# Substitutions in a minibinder against the GTPase Der

The target was an EngA-type G domain of the GTPase Der from Nitratiruptor sp.: KKIAIIGKPNVGKSSLFNRILKQRDAIVSETEGTTRDVKRRIVQIGEKEAEILDTGGIEDRNELFEKVKQKSLEAAKDADIILYMVDGKKLPDEEDKQIFRSLQKLGKKIALVINKIDNDKEEENVWNFYEFGTQDIFPISVSHNRKVKRLLDWVEKQLPKKE

The starting design was a 66-residue minibinder: NKLKRVIRKIKRIIKHYGDIIEPVVTPMAEKARRGNKEKYIKQARRIVEANLKLAKEEILDALAEL

Predicted starting complex, target first:
């Protein structure tokens, strides 16, 4: 199964991507590409394997958001599991809600990943994100390695057992 | 039977959005009793209204199948 990480610039997509790649026993198979090329990696998630896709490469400030968004949505059509990332320090964005809804309508297995929830006090921000109409909500902090395991456990449950 | 299928779909929609709204509203009602009542009522209203809009859309789509 294929996993795509989707979201606006600067929400931490590449940080999460790299955190997943640093898991022990990850098998890396990629052709080095330019910015915006799709990268495909085989990764270990718990006791299972999956292919992780990244359509934008590493995000820099001032890059064209619409181009990265288009590549990410194309990857989402190819993915089986979508990790939709948002910035937990901001209020829910109407564009994010519209994109999330569109992906749900494609029948994809999708998690709302609320990044930058760095401590228990910031957990209060999470309630706002129930506006998205989903129970699959995962507040995390990639930079503080906070609650990432719960997200990865959910992903593992979506994957087939290893032979 | 199409009617039975549509009814089951509507029941699932109502359950889905109810399961989202109930766990949110209960803690906010408790927080509102302890202070900042206006803040927590406003937050709960926004969440309920957003989910009701989604539920309405899905129910109408399901009814259109009849």

The site comprised helical residues of the target, including Arg101, Lys105, Glu124, Trp127, Asn128, Tyr130 and Glu131, and a loop running through Gly133, Thr134 and Gln135. Below, residues numbered above 100 belong to the target and all others to the binder. The binder's first helix lay against Trp127, Tyr130 and the loop, while its second made mostly polar contacts, from Glu124 across to Arg101.

All structures and binding outcomes here were computed, and none was confirmed by experiment. Each step altered the working design, meaning the best so far, and was carried forward only if it improved on that design.

1. Pro27Leu replaced a proline in the first helix that rested on the target's Trp127. Against the starting design, the variant was predicted to bind tighter, and it became the working design. Leu27 lay on the same ring. Elsewhere, Tyr17 traded its hydrogen bond to Arg101 for contact with Gly133, and Asp19 lost its backbone bond to Gln135. Proline cannot donate a backbone hydrogen bond, so its removal may have allowed a more regular helix.

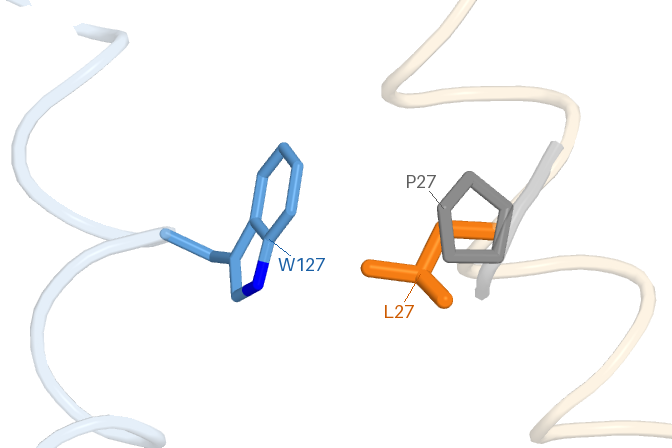
Pro27Leu beside Trp127, with the old side chain in gray, the new one in orange and the target in blue. Each close-up shows one of several predicted models, with close polar atoms joined by dashes; the text counts only contacts that most of the models share.

2. Ile20Thr and Leu54Ser changed an isoleucine nestled against Tyr130 and the target loop, and a second-helix leucine lying on Arg101. With this pair, predicted binding came out far weaker than for the working design. Thr20 kept only Gly133, Ser54 hardly reached Arg101, and the Glu58 salt bridge to Arg101 disappeared. The smaller, polar side chains probably buried less surface, though their separate costs could not be told apart.

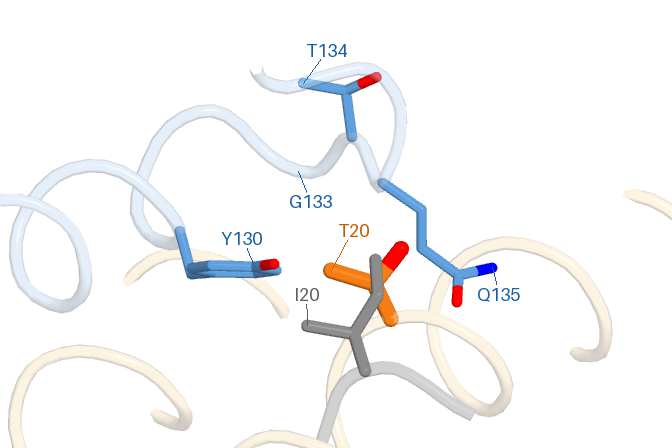
Ile20Thr with the target's Tyr130, Gly133, Thr134 and Gln135.

3. Ile20Asn changed the same loop-facing isoleucine alone. The model estimated that it diminished binding, so Ile20 stayed. Asn20 formed hydrogen bonds to the Gly133 backbone and to Gln135, but gave up the packing on Tyr130 and the loop. An amide must shed water to make such bonds, and they apparently did not repay the lost hydrophobic contact.

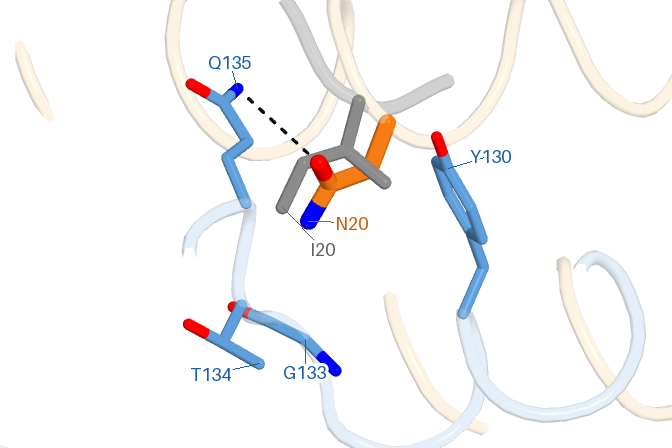
Ile20Asn with the target's Tyr130 and loop residues Gly133 to Gln135.

4. Tyr40His and Glu58Asp both fell in the second helix, where Tyr40 had no lasting target contact and Glu58 lay against Arg101 in a salt bridge. Compared with the working design, the variant was predicted to bind tighter, and both substitutions were kept. His40 grazed Trp127, and the shorter Asp58 preserved the bridge. Tyr17 left Gly133 to bond with Arg101 again, and Asp19 regained its bond to Gln135. A better fit around either Arg101 or Trp127 could have been responsible.

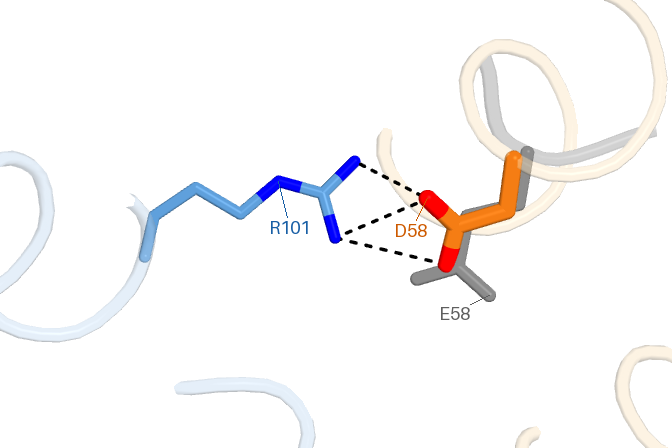
Glu58Asp with the target's Arg101.

5. Glu22Tyr replaced a first-helix residue with no regular partner on the target. With it, computed binding came out about equal to the working design's, and Glu22 stayed. Tyr22 found no partner either, presumably because the position lay outside the interface.

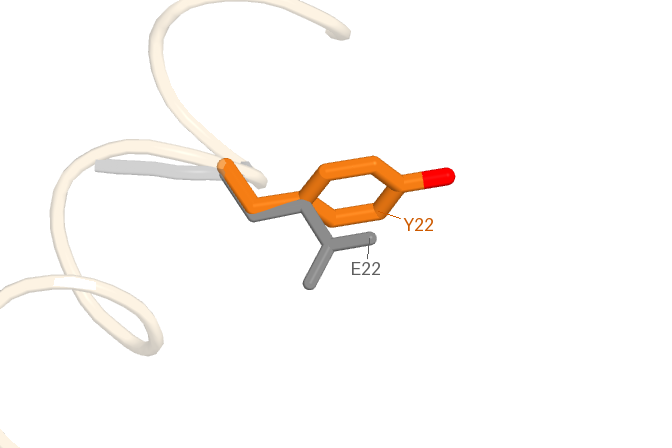
Glu22Tyr, with no target residue near enough to draw.

6. Gln43Phe and Arg46Asn altered the second helix, where Gln43 touched Trp127 and hydrogen-bonded to Asn128, and Arg46 formed a salt bridge with Glu131. The model estimated that the pair diminished binding, and it was dropped. Phe43 only brushed Asn128, as Asn46 did Glu131. Losing the hydrogen bond, the charge pairing or both was the likely cost.

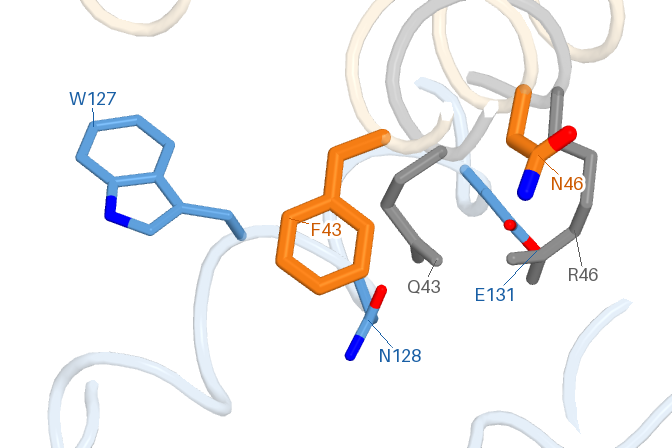
Gln43Phe and Arg46Asn with the target's Trp127, Asn128 and Glu131.

7. Asp61Glu lengthened an acidic side chain, late in the second helix, that just reached Lys105. The variant and the working design were predicted to bind about the same, so Asp61 remained. Both Glu61 and Asp58 formed salt bridges with Lys105. Such pairs may have added little at the edge of the site, where water competes for charges.

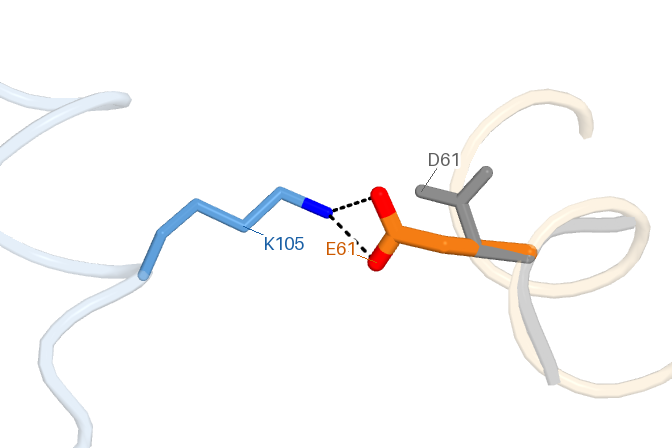
Asp61Glu with the target's Lys105.

8. Met28Phe and Asn51Leu replaced a first-helix methionine on Trp127 and a second-helix asparagine hydrogen-bonded to the Tyr130 backbone. With both, modelled binding came out weaker than for the working design, and neither was kept. Phe28 still lay on Trp127, whereas Leu51 only skimmed Tyr130 and Gly133. Leucine's side chain cannot hydrogen-bond, which offered a likely reason, although Phe28 may have contributed.

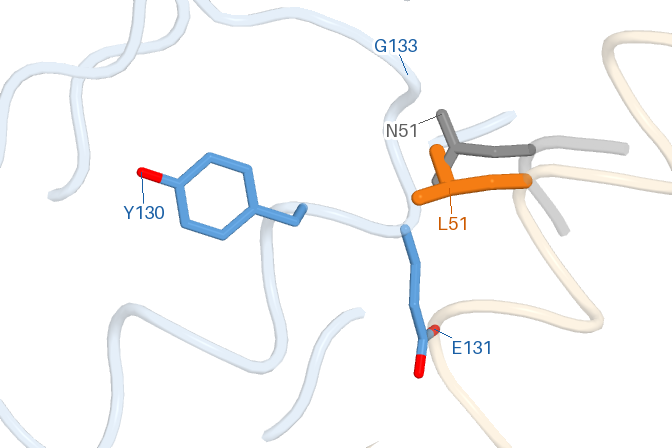
Asn51Leu with the target's Tyr130, Glu131 and Gly133.

9. Asn51Arg changed only the asparagine that bonded to the Tyr130 backbone. The model estimated that it greatly diminished binding, and Asn51 stayed. The variant could not be placed reliably on the target, so there were no new contacts to interpret. Together with step 8, this suggested that the position suited a short amide better than a hydrophobic or long, charged side chain.

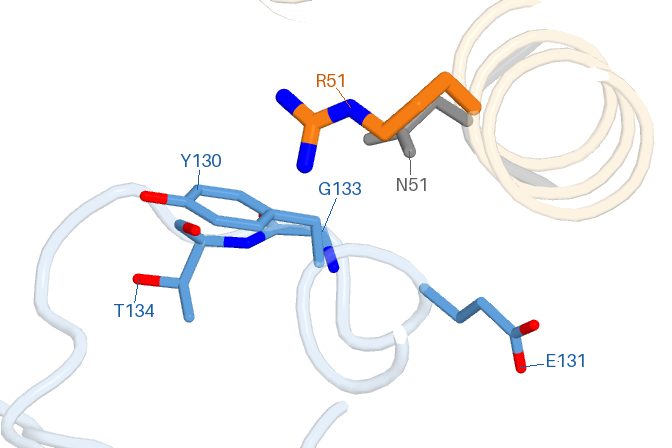
Asn51Arg with the target's Tyr130, Glu131, Gly133 and Thr134.

10. Arg46Gly and Ile47Gln replaced the arginine paired with Glu131 and the adjacent isoleucine, which sat among Trp127, Tyr130 and Glu131. Against the working design, the variant was predicted to bind far more weakly, and it was discarded. Gly46 lost the salt bridge, while Gln47 stayed packed and added hydrogen bonds to Tyr130 and Glu131. Elsewhere, Ile20 lost contact with Gln135, and Lys31 its bridge to Glu124. The new bonds probably could not offset lost charge pairing, a buried polar group and a helix loosened by glycine.

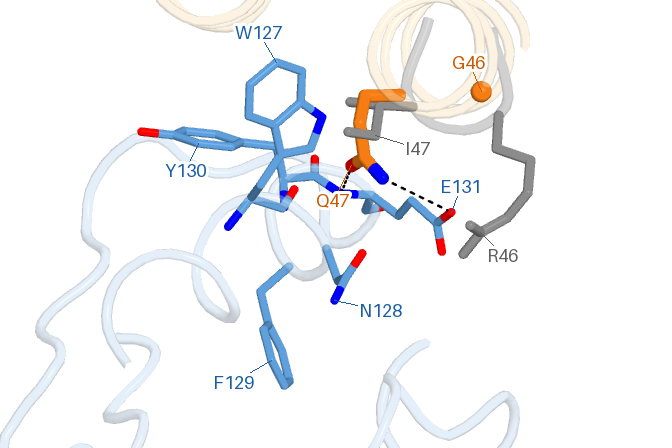
Ile47Gln and Arg46Gly with target residues Trp127 to Glu131.

11. His16Asn and Leu27Gly changed first-helix residues that bonded to the Gly133 backbone and rested on Trp127, respectively. With these, predicted binding came out about equal to the working design's, and neither was adopted. Asn16 lost its hold and Gly27 scarcely met Trp127, while Leu54 gained a backbone hydrogen bond to Arg101. Unless the effects cancelled, neither old contact was essential, which hinted that step 1 owed more to removing proline than to adding leucine.

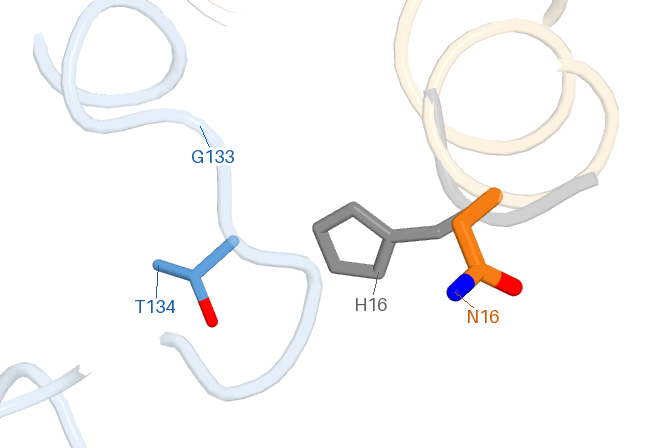
His16Asn with the target's Gly133 and Thr134.

12. Pro23Lys replaced a first-helix proline that made no consistent target contact. The model estimated that it boosted binding, and it joined the working design. Lys23 lay against Tyr130, Lys31 gained a hydrogen bond to the Glu124 backbone, and His40 settled onto Trp127, though Asp19 lost its bond to Gln135. Lysine's long carbon chain can cover an aromatic ring, and removing the proline may also have seated the helix better.

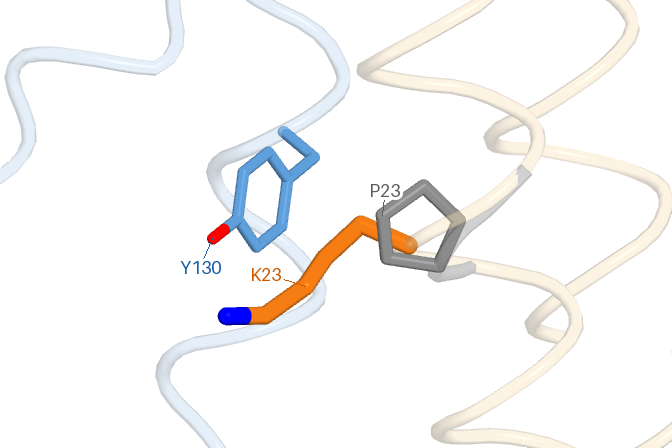
Pro23Lys with the target's Tyr130.

13. Leu54Phe enlarged the side chain lying on Arg101. The variant and the working design were expected to bind about equally, so Leu54 stayed. Phe54 kept Arg101 and reached Gly133, but Ala50 lost contact with Glu131. The gain and loss may have balanced.

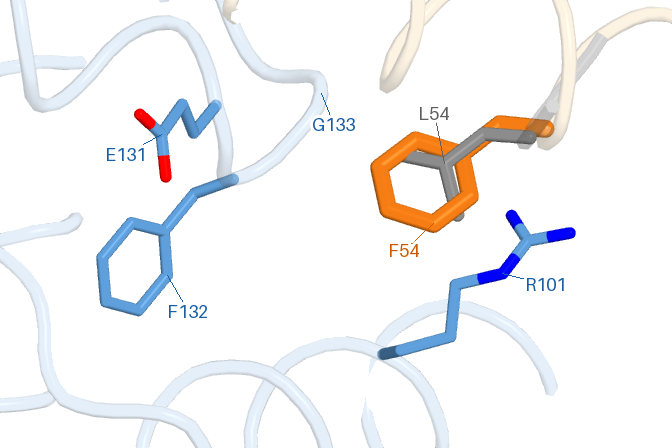
Leu54Phe with the target's Arg101, Glu131, Phe132 and Gly133.

14. Gln43Lys changed a glutamine that by then rested on Trp127 without bonding to Asn128. With lysine, computed binding came out about level with the working design's, and Gln43 was retained. Lys43 also lay on Trp127, suggesting that the carbon stem of either side chain could serve.

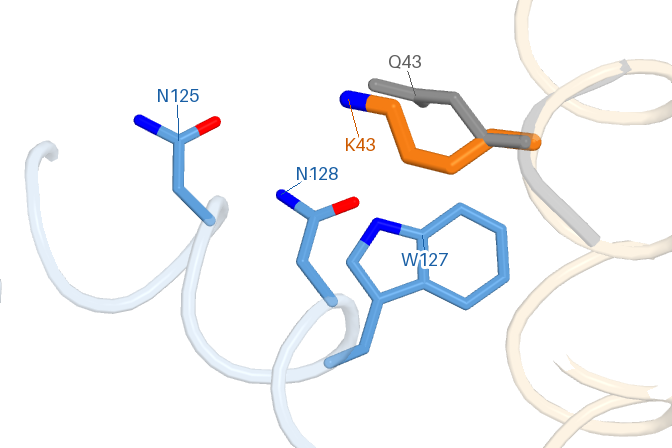
Gln43Lys with the target's Asn125, Trp127 and Asn128.

15. Asp19Asn and Ile47Met altered an aspartate in faint contact with Gln135 and the isoleucine now set among Trp127, Asn128, Tyr130 and Glu131. The model estimated that the pair diminished binding, and it was set aside. Asn19 stayed marginal and Met47 lost Glu131, although Leu27 reached Tyr130 and Gln43 bonded to Asn128 again. Flexible methionine may have fitted less snugly than branched isoleucine, but the lost charge at position 19 could also have mattered.

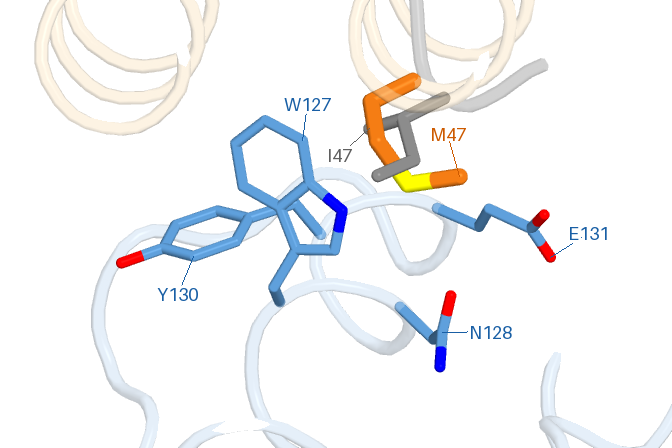
Ile47Met with the target's Trp127, Asn128, Tyr130 and Glu131.

16. Leu27Val shortened the first-helix leucine on Trp127. The variant was predicted to bind about as well as the working design, so Leu27 stayed. Val27 still met the ring, Lys23 reached it too, and Gln43 bonded to Asn128. Meanwhile, Lys31 lost Trp127 and its bond to the Glu124 backbone, and Arg34 lost its bridge to Glu124. As in step 11, side-chain size at position 27 seemed to matter little.

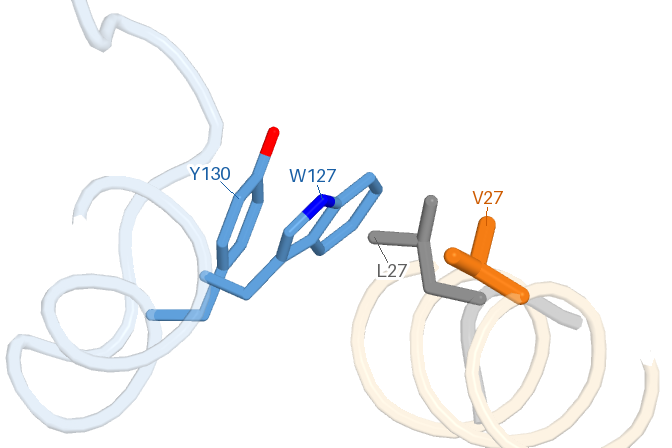
Leu27Val with the target's Trp127 and Tyr130.

The best design overall came from step 12 and carried Pro23Lys, Pro27Leu, Tyr40His and Glu58Asp. Its interface was modelled with confidence, and its predicted binding was far better than that of the starting design.

Its sequence was: NKLKRVIRKIKRIIKHYGDIIEKVVTLMAEKARRGNKEKHIKQARRIVEANLKLAKEDILDALAEL

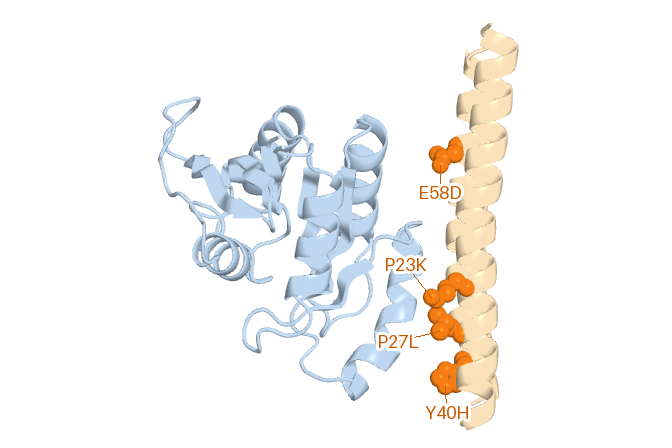
The final complex, with the target in pale blue, the binder in pale orange and the side chains that differ from the start as orange spheres.

The predictions favored a binder that covered the target's Trp127, Tyr130 and adjoining loop with nonpolar surface. Branched, hydrophobic Ile20 and Ile47 appeared to carry this patch, surrounded by Lys23, Val24, Leu27, Met28 and His40. The favored polar anchors were a short amide at position 51 for the Tyr130 backbone and, judging from paired substitutions, arginine at 46 for Glu131. Arg101 was met by a sizeable hydrophobic residue at 54 and acids at 57 and 58, and Glu124 by basic Lys31 and Arg34. Position 27 tolerated smaller residues, 43 accepted lysine, and the changes at 22 and 61 made little difference.

The predictions argued against proline at 23 or 27, polar replacements for Ile20, and arginine at 51. Pairs that replaced Arg46, Ile47 or Asn51 also fared poorly. Extra hydrogen bonds did not make up for disturbing the hydrophobic patch, and extra salt bridges at its edge brought no predicted gain.